# Designing a minibinder against a Liberibacter MIP18 family-like protein

A tyrosine, offering both an aromatic face and a hydroxyl group, sits on a strand of the MIP18 family-like domain-containing protein from Liberibacter. This protein is the target of a 74-residue minibinder, and the sequence used may cover just one of its domains. All structures and binding outcomes below come from prediction, and none has been measured.

Target sequence: MNQNIEQQILDALKILYIPGETINIVDMKRLSNICIVQNTAYLSITVPYNLAQQLQSLRLNAQQIVQNIPQIKNAVVTLTENKNKPILDPIIENKLKINALITIA

Starting binder: SRRIIFADNLSPDELVNLFRFFLYADKKMSKKEAKKFADKLKEKVDKYKTREEKIKVMKEFFRKNGFELIILDN

The predicted pose of the binder on its target:
């Protein structure tokens, strides 16, 4: 099993945050399992409902970070959201959207 | 009722690999089973000539497996 590569990917991604959060995307458990096929790494980032369009820079930054790891030739990072997941308190959800905009500026 | 997937404007072959990945990572299929499903998708996709036709088939396969594929034009 190639856990060294997967751990390198996880460690490299610890510099990334969903805007407005104080915990990185790795420690927030927002990453899928990582799959490497023919030197291409696949992973997804689960984001709060309604933020996926706003967070394309996060996806692209993650893709670039993973592509810089020496054993990785290509990276495919996607964003996902779960429509059936119970909605957080509307006030909390709106706070996440507002913080995301502020952090980008 | 579906998990929404936001993906770059990937090639058809890359989208087939993405399908394989989500079957493995999200639906917990074995790597062998995910490959079998993805190979069937590729066979069907390869029968069409245009990107638009290929994408329609791929969105159907994603939808049947609990995903909604949205391709971003970035």
């Amino acid at each position: 099993m190639n856990q060294n590569i997967e751990q390198q990917i996880l460690d490299a991604l610890k510099i990334l945050y969903i805007p407005g959060e104080t915990i990185n995307i790795v420690d927030m458990k927002r990453l899928s399992n990582i799959c490497i096929v023919q030197n291409t790494a696949y992973l997804s980032i689960t984001v709060p409902y309604n933020l996926a369009q706003q967070l394309q820079s996060l996806r692209l930054n993650a893709q670039q970070i993973v592509q810089n790891i020496p054993q990785i030739k290509n990276a495919v990072v996607t964003l996902t959201e779960n429509k059936n997941k119970p909605i957080l308190d509307p006030i909390i959800e709106n706070k996440l959207k507002i913080n995301a905009l502020i952090t980008i500026a | 009722s579906r998990r929404i997937i936001f993906a770059d404007n990937l090639s058809p072959d890359e989208l087939v690999n993405l399908f394989r990945f989500f079957l493995y990572a999200d639906k917990k299929m074995s790597k062998k089973e995910a490959k079998k499903f993805a190979d069937k998708l590729k066979e069907k996709v390869d029968k069409y000539k245009t990107r638009e036709e290929k994408i329609k088939v791929m969105k159907e396969f994603f939808r049947k497996n609990g995903f909604e594929l949205i391709i971003l034009d970035n």

Each candidate is made from the running best, initially the starting binder, and compared with it. Substitutions are always in the binder.

1. What does Leu10Gln do in the loop after the binder's first strand? It is predicted to be harmless, with no real gain, so the starting binder remains the running best. The leucine only grazes target Val76, whereas glutamine lies against target Arg59. The pose shifts: binder Arg3 leaves target Thr80, forms a salt bridge with target Glu81 and replaces binder Ile4 in bonding to that residue's backbone. These gains and losses may cancel.

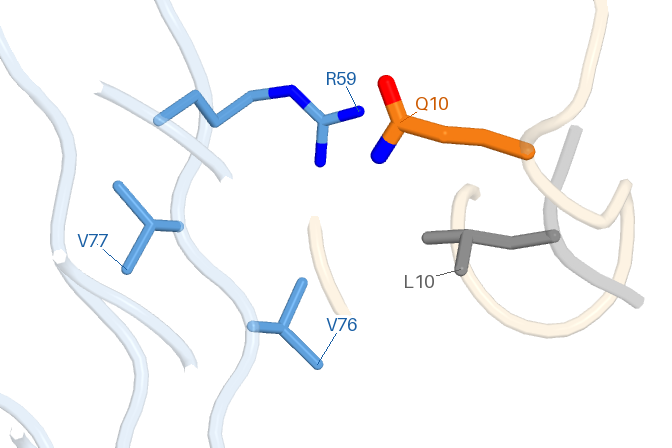
Leu10Gln beside target Arg59, Val76 and Val77, with the old side chain gray, the new one orange and target residues blue. These views use one predicted model apiece and draw its polar contacts as dashes; the text counts only contacts that most of the models share.

2. What follows from Arg3His in the first strand together with Phe21Val and Phe22Tyr in the first helix? The combination is predicted to be neutral and is not kept. Histidine gives up the arginine's hydrogen bonds to target Thr46 and Thr80 and just brushes Glu81. Valine retains target Cys35 and Tyr42 but loses Leu43. The new tyrosine hydrogen-bonds to target Thr78, which might offset the losses.

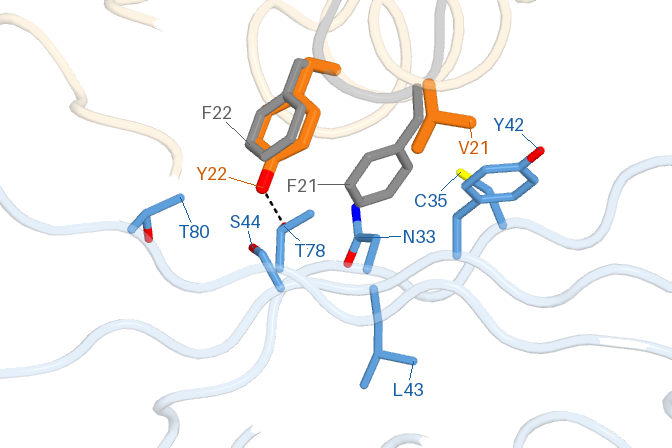
Phe21Val and Phe22Tyr with target Asn33, Cys35, Tyr42, Leu43, Ser44, Thr78 and Thr80.

3. How does Phe22Trp fare alone? It is predicted to be harmful and is set aside. The phenylalanine rests on Ser44, Thr78 and Thr80 of the target's strands, while the tryptophan candidate cannot be placed reliably on the target. The double ring is plausibly too bulky to fit between the binder's helix and those strands.

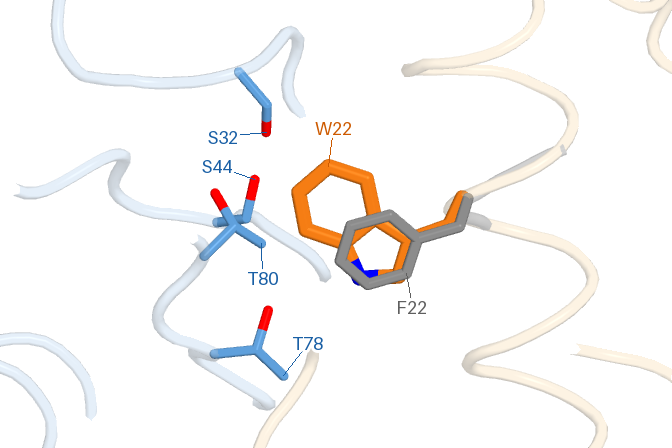
Phe22Trp laid onto the earlier design's pose, near target Ser32, Ser44, Thr78 and Thr80.

4. What is the effect of Leu18Asn, also in the first helix? It is predicted to be helpful and gives a new running best. Leucine lies against target Thr78, whereas asparagine meets Val76 in a shifted pose. Binder Arg3 leaves target Thr80 to hydrogen-bond with Tyr49 and Asn50, and binder Ile4 loses its backbone bond to target Glu81. The benefit may owe more to this reseating than to the amide itself.

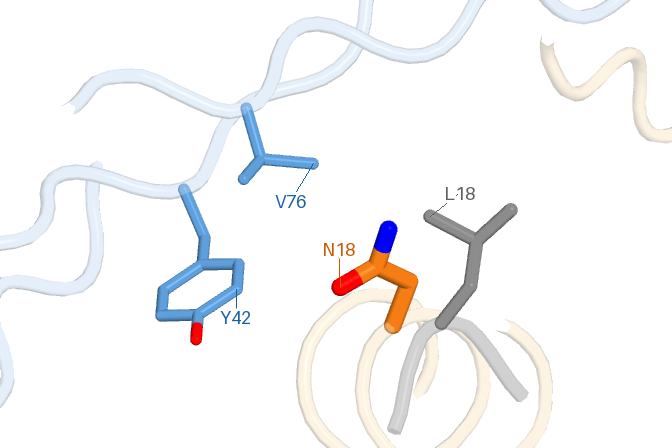
Leu18Asn near target Tyr42 and Val76, with the old binder laid onto the new pose.

5. What happens when Ile5Thr in the first strand joins Asn18Ala in the helix and Lys27Gly in a loop? Together they are predicted to be helpful, and all are carried forward. In the running best, binder Ile5 has come to touch target Ala52, Leu79, Thr80 and Glu81; threonine sheds that packing but keeps the backbone hydrogen bond to Leu79. Alanine only skims target Tyr42 and Val76, and glycine trades the lysine's contact with target Ile98 for a faint one with Asn33. As the pose moves, binder Ile4 gains target Thr80, and binder Asp26 loses target Ser32 and Ser44. These mostly thinner contacts do not explain the gain, and no single substitution can be credited.

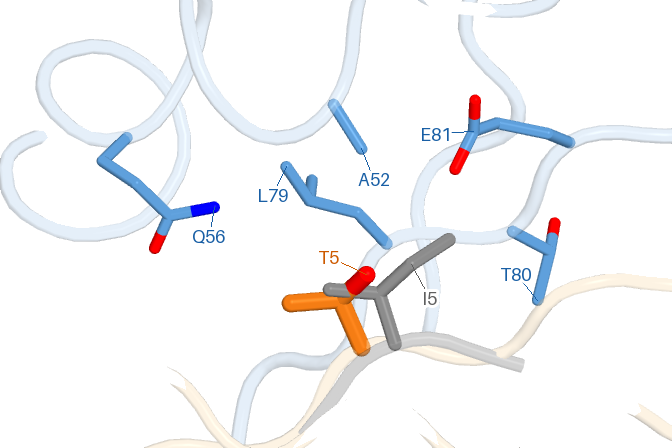
Ile5Thr with target Ala52, Gln56, Leu79, Thr80 and Glu81.

6. What does Phe22Tyr do by itself? The prediction is that it is harmless but no improvement, so phenylalanine stays. Either ring sits against target Ser44 and Thr80, although binder Ile4 loses its contact with target Thr80 in this candidate. The added hydroxyl makes no hydrogen bond to the target here and appears to be merely tolerated.

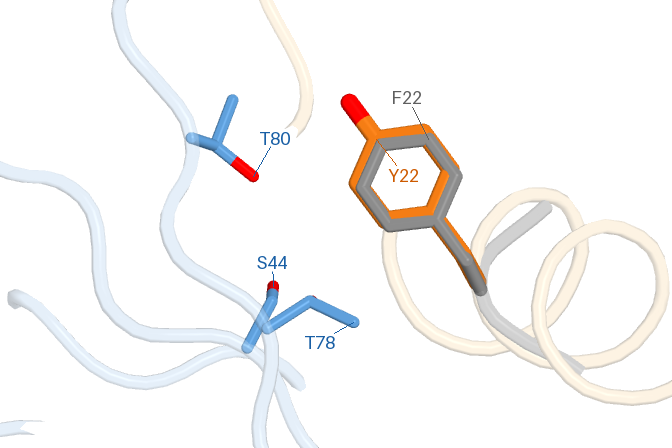
Phe22Tyr with target Ser44, Thr78 and Thr80.

7. How does the binder respond to Ala7Trp in the first strand, with Ala18Pro and Phe21Gln in the helix? The set is predicted to be very harmful and is discarded. Beforehand, both alanines have only slight contact with the target, while binder Phe21 covers target Cys35, Val37 and Tyr42. Afterward, no dependable pose emerges. Tryptophan could crowd the interface, proline could distort the helix, and glutamine removes an aromatic surface, but their effects cannot be separated.

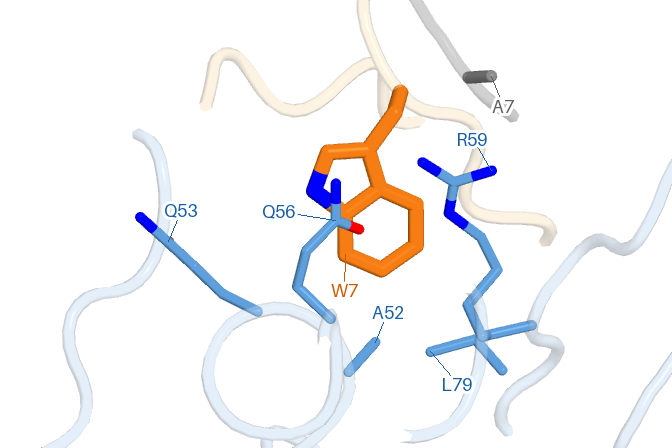
Ala7Trp with target Ala52, Gln53, Gln56, Arg59 and Leu79.

8. What comes of pairing Ile4Leu in the strand with Asn17Arg in the helix? The pair is predicted to be helpful, and this candidate becomes the running best. Leucine rests on target Thr80 just as isoleucine does. Arginine lies against target Tyr42, which the asparagine hardly reaches. A long, positively charged side chain suits an aromatic face, so this may contribute, though neither substitution is tested alone.

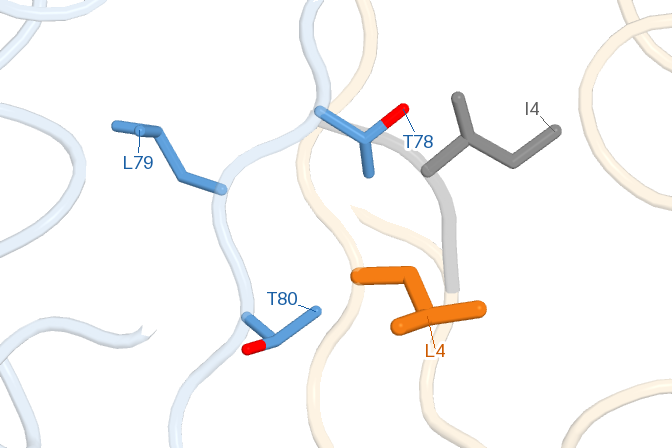
Ile4Leu with target Thr78, Leu79 and Thr80.

9. What is the result of Arg3Ile in the strand plus Ala18Gly and Ala25Glu in the first helix? They are predicted to be strongly harmful, and the running best stands. Binder Arg3 hydrogen-bonds to target Tyr49 and Asn50 and forms a salt bridge with Glu81, while the backbone of binder Ala25 bonds to target Asn33. The candidate has no trustworthy placement. Isoleucine cannot supply arginine's polar contacts, glycine may loosen the helix, and glutamate brings charge close to the target; any of these could be responsible.

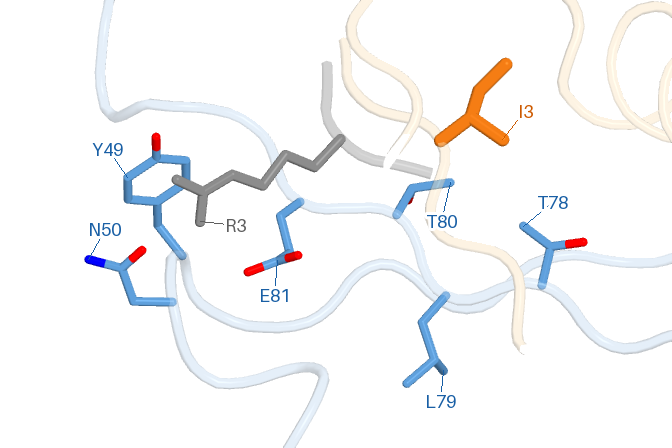
Arg3Ile laid onto the earlier design's pose, with target Tyr49, Asn50, Thr78, Leu79, Thr80 and Glu81.

10. Where does Phe22Ile leave the design? About where it was: the substitution is predicted to be harmless and is not adopted. The side chain's contacts move from target Ser44 and Thr80 to Tyr42, Leu43 and Thr78. Binder Arg17 also gains a hydrogen bond to target Gln38, and binder Ala18 settles against target Tyr42. An aromatic ring thus seems optional at this position.

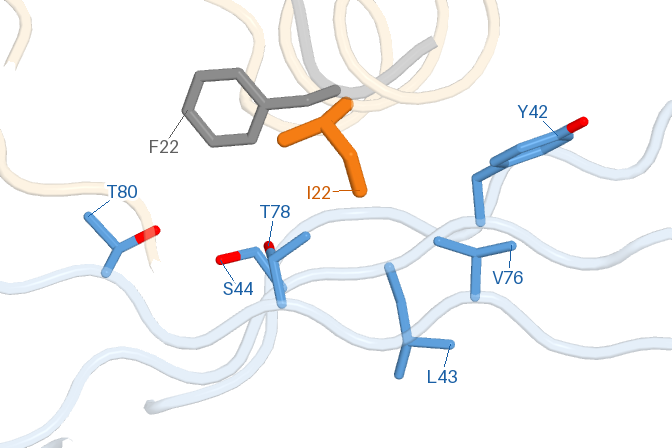
Phe22Ile with target Tyr42, Leu43, Ser44, Val76, Thr78 and Thr80.

11. What does Ala25Asp do at the end of the first helix? It is predicted to be very harmful and is dropped. Alanine hydrogen-bonds through its backbone to target Asn33, but with aspartate the binder finds no convincing pose. Where backbones approach so closely, a carboxylate may lose its surrounding water without finding a compensating partner.

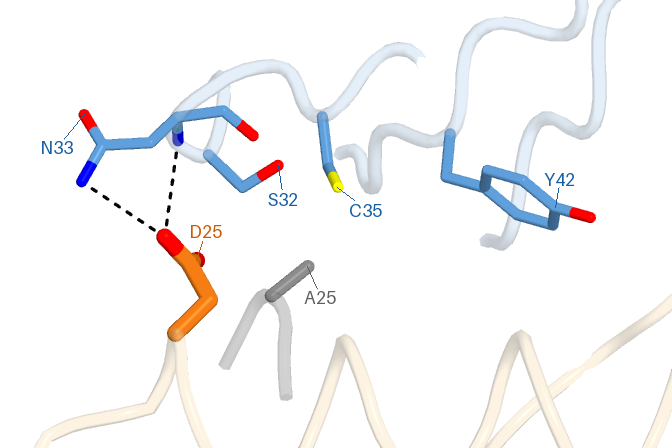
Ala25Asp with target Ser32, Asn33, Cys35 and Tyr42.

12. How does Ala7Gly in the first strand fare? Predicted to be helpful, it enters the running best. Both residues make only glancing contact with target Arg59, so the local contacts offer no explanation. Elsewhere, binder Ser1 gains a backbone hydrogen bond with target Lys83, binder Leu10 meets target Val76, and binder Ala18 meets target Tyr42. Glycine's flexibility or small size may let neighboring segments settle closer.

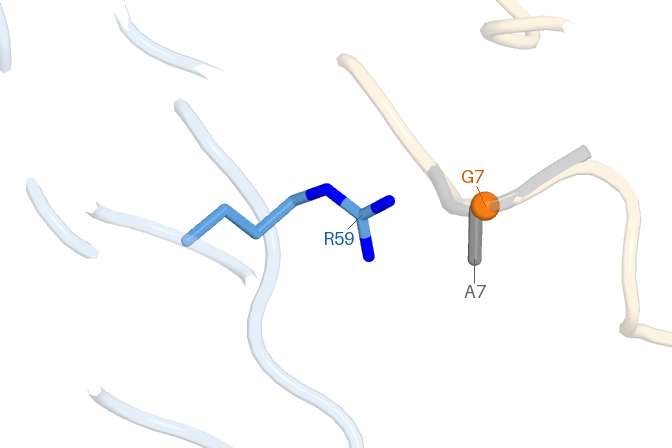
Ala7Gly beside target Arg59.

13. What if Leu4Phe, Arg17Phe and Ala25Phe are made together across the strand and helix? The predicted effect is severely harmful, and none is kept. Binder Phe4 still touches target Thr80, and binder Phe17 rests on target Tyr42, which the arginine by now only brushes. Binder Phe25 spreads over target Ser32, Asn33, Ile34, Cys35 and Tyr42, but the alanine's backbone bonds to Asn33 disappear, and binder Tyr24 loses target Cys35. The added packing may not repay those losses, although the blame cannot be assigned to one ring.

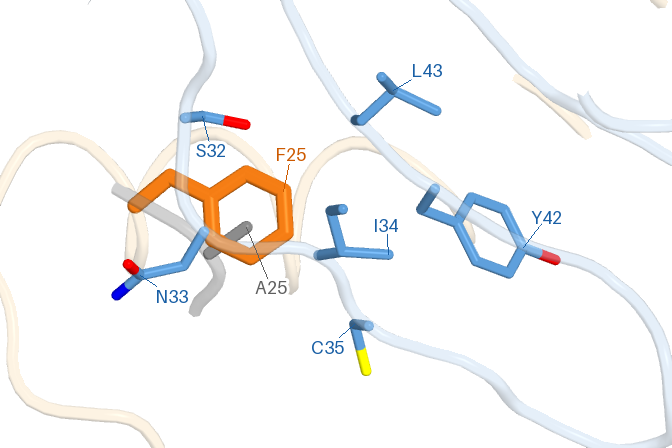
Ala25Phe with target Ser32, Asn33, Ile34, Cys35, Tyr42 and Leu43.

14. What is the effect of Ala25Asn? It is predicted to be helpful and is carried forward. Asparagine preserves the alanine's backbone bonds to target Asn33, adds hydrogen bonds to the backbone of target Asn33 and Tyr42, and nestles against Asn33, Ile34 and Cys35. Binder Arg17 gains a hydrogen bond to target Tyr42, while binder Ala18 and Phe22 lose their packing with target Tyr42 and Ser44, respectively. A compact, neutral amide that both donates and accepts hydrogen bonds seems well matched to this exposed backbone.

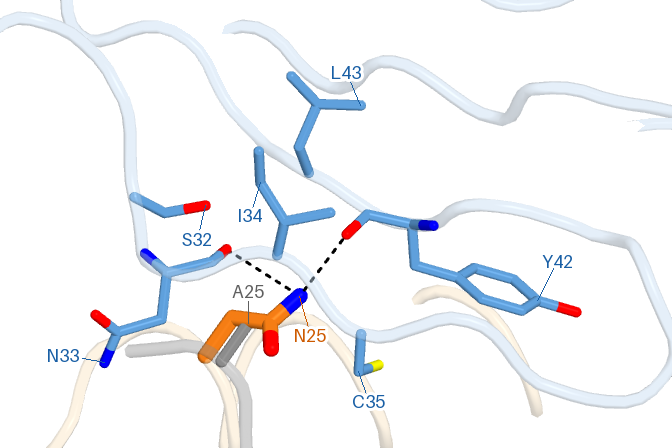
Ala25Asn with target Ser32, Asn33, Ile34, Cys35, Tyr42 and Leu43.

15. What does Lys36Arg do in the binder's second helix? It is predicted to be harmless, making no real difference, and is not retained. Neither residue has a lasting contact with the target, and both are positively charged, so the interface probably changes little.

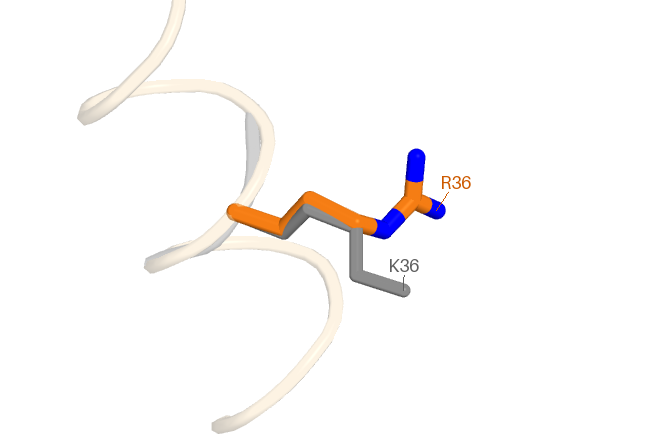
Lys36Arg with the old binder laid onto the new pose and no target residue near enough to draw.

16. How does a candidate with Asp13Asn and Asn25Asp, both in the first helix, compare? It is predicted to be a very harmful change, and the running best stays. Binder position 13 has no steady contact in either form. Binder Asp25 still touches target Asn33 but lacks the asparagine's hydrogen bonds and its packing against target Ile34 and Cys35. That loss is the likelier cause, and renewed contact between binder Ala18 and target Tyr42 does not make up for it.

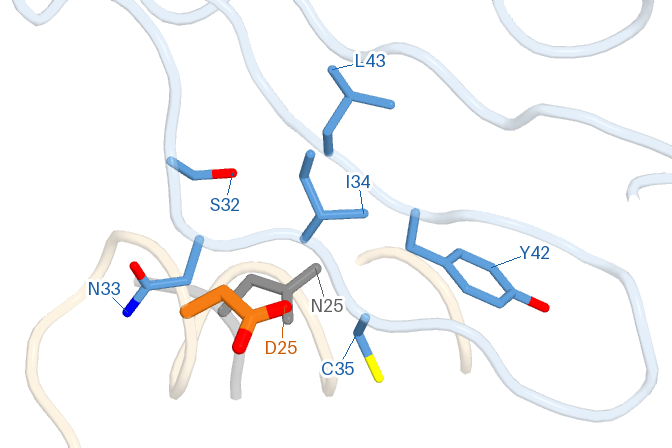
Asn25Asp with target Ser32, Asn33, Ile34, Cys35, Tyr42 and Leu43.

17. What does Asn25Asp do alone? It too is predicted to be very harmful, so asparagine remains. Aspartate keeps some packing and a hydrogen bond from its own backbone to target Asn33, but the bonds to the target's backbone vanish. Binder Arg17 loses its hydrogen bond to target Tyr42, although binder Ala18 gains contact there. This substitution is therefore enough to account for the previous result. Because the two side chains are nearly the same shape, the likely cause is the exchange of a hydrogen-bond donor for a negative charge near backbone carbonyls.

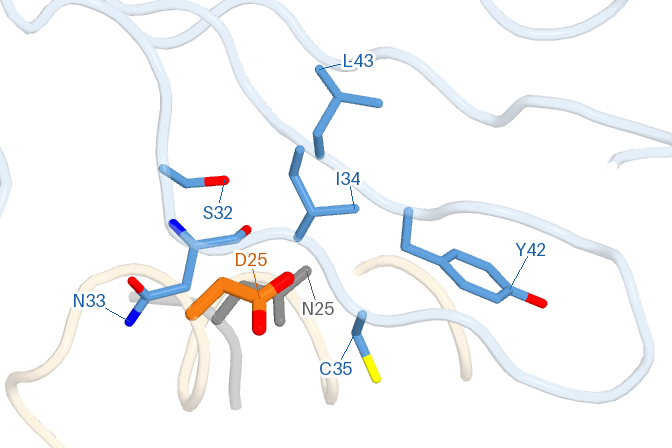
Asn25Asp among target Ser32, Asn33, Ile34, Cys35, Tyr42 and Leu43.

The overall best is candidate 14, which has a confidently modelled interface and is predicted to be far better than the starting binder. Relative to the start, it carries Ile4Leu, Ile5Thr, Ala7Gly, Asn17Arg, Leu18Ala, Ala25Asn and Lys27Gly.

Final binder: SRRLTFGDNLSPDELVRAFRFFLYNDGKMSKKEAKKFADKLKEKVDKYKTREEKIKVMKEFFRKNGFELIILDN

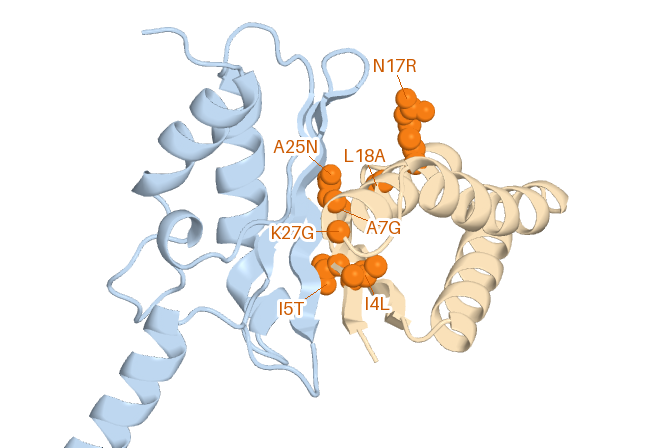
The whole final complex, with the target pale blue, the binder pale orange and side chains that differ from the start as orange spheres.

The predictions favor a binder that pairs a strand with the target's backbone and lays a helix across the neighboring strands. In the binder's strand, positions 3 and 5 make backbone bonds to target Glu81 and Leu79, respectively. Arginine at 3 also reaches target Tyr49 and Asn50 and pairs its charge with Glu81, while binder Leu4 and Phe6 cover target Thr80 and Thr78. Glycine is preferred to alanine at binder position 7.

In the helix, the favored design places binder Phe21 over target Cys35, Val37 and Tyr42, with binder Arg17 bonding to that tyrosine and binder Tyr24 against the cysteine. Binder position 18 does well with asparagine or alanine, and position 22 accepts phenylalanine, tyrosine or isoleucine. The clearest preference is for asparagine at binder position 25, where its neutral amide bonds to the backbone of target Asn33 and Tyr42.

The predictions argue against aspartate at binder position 25 and tryptophan at 22. With less certainty, since these appear only in combinations, they also discourage glutamate or phenylalanine at 25, proline or glycine at 18, glutamine at 21, tryptophan at 7 and isoleucine at 3.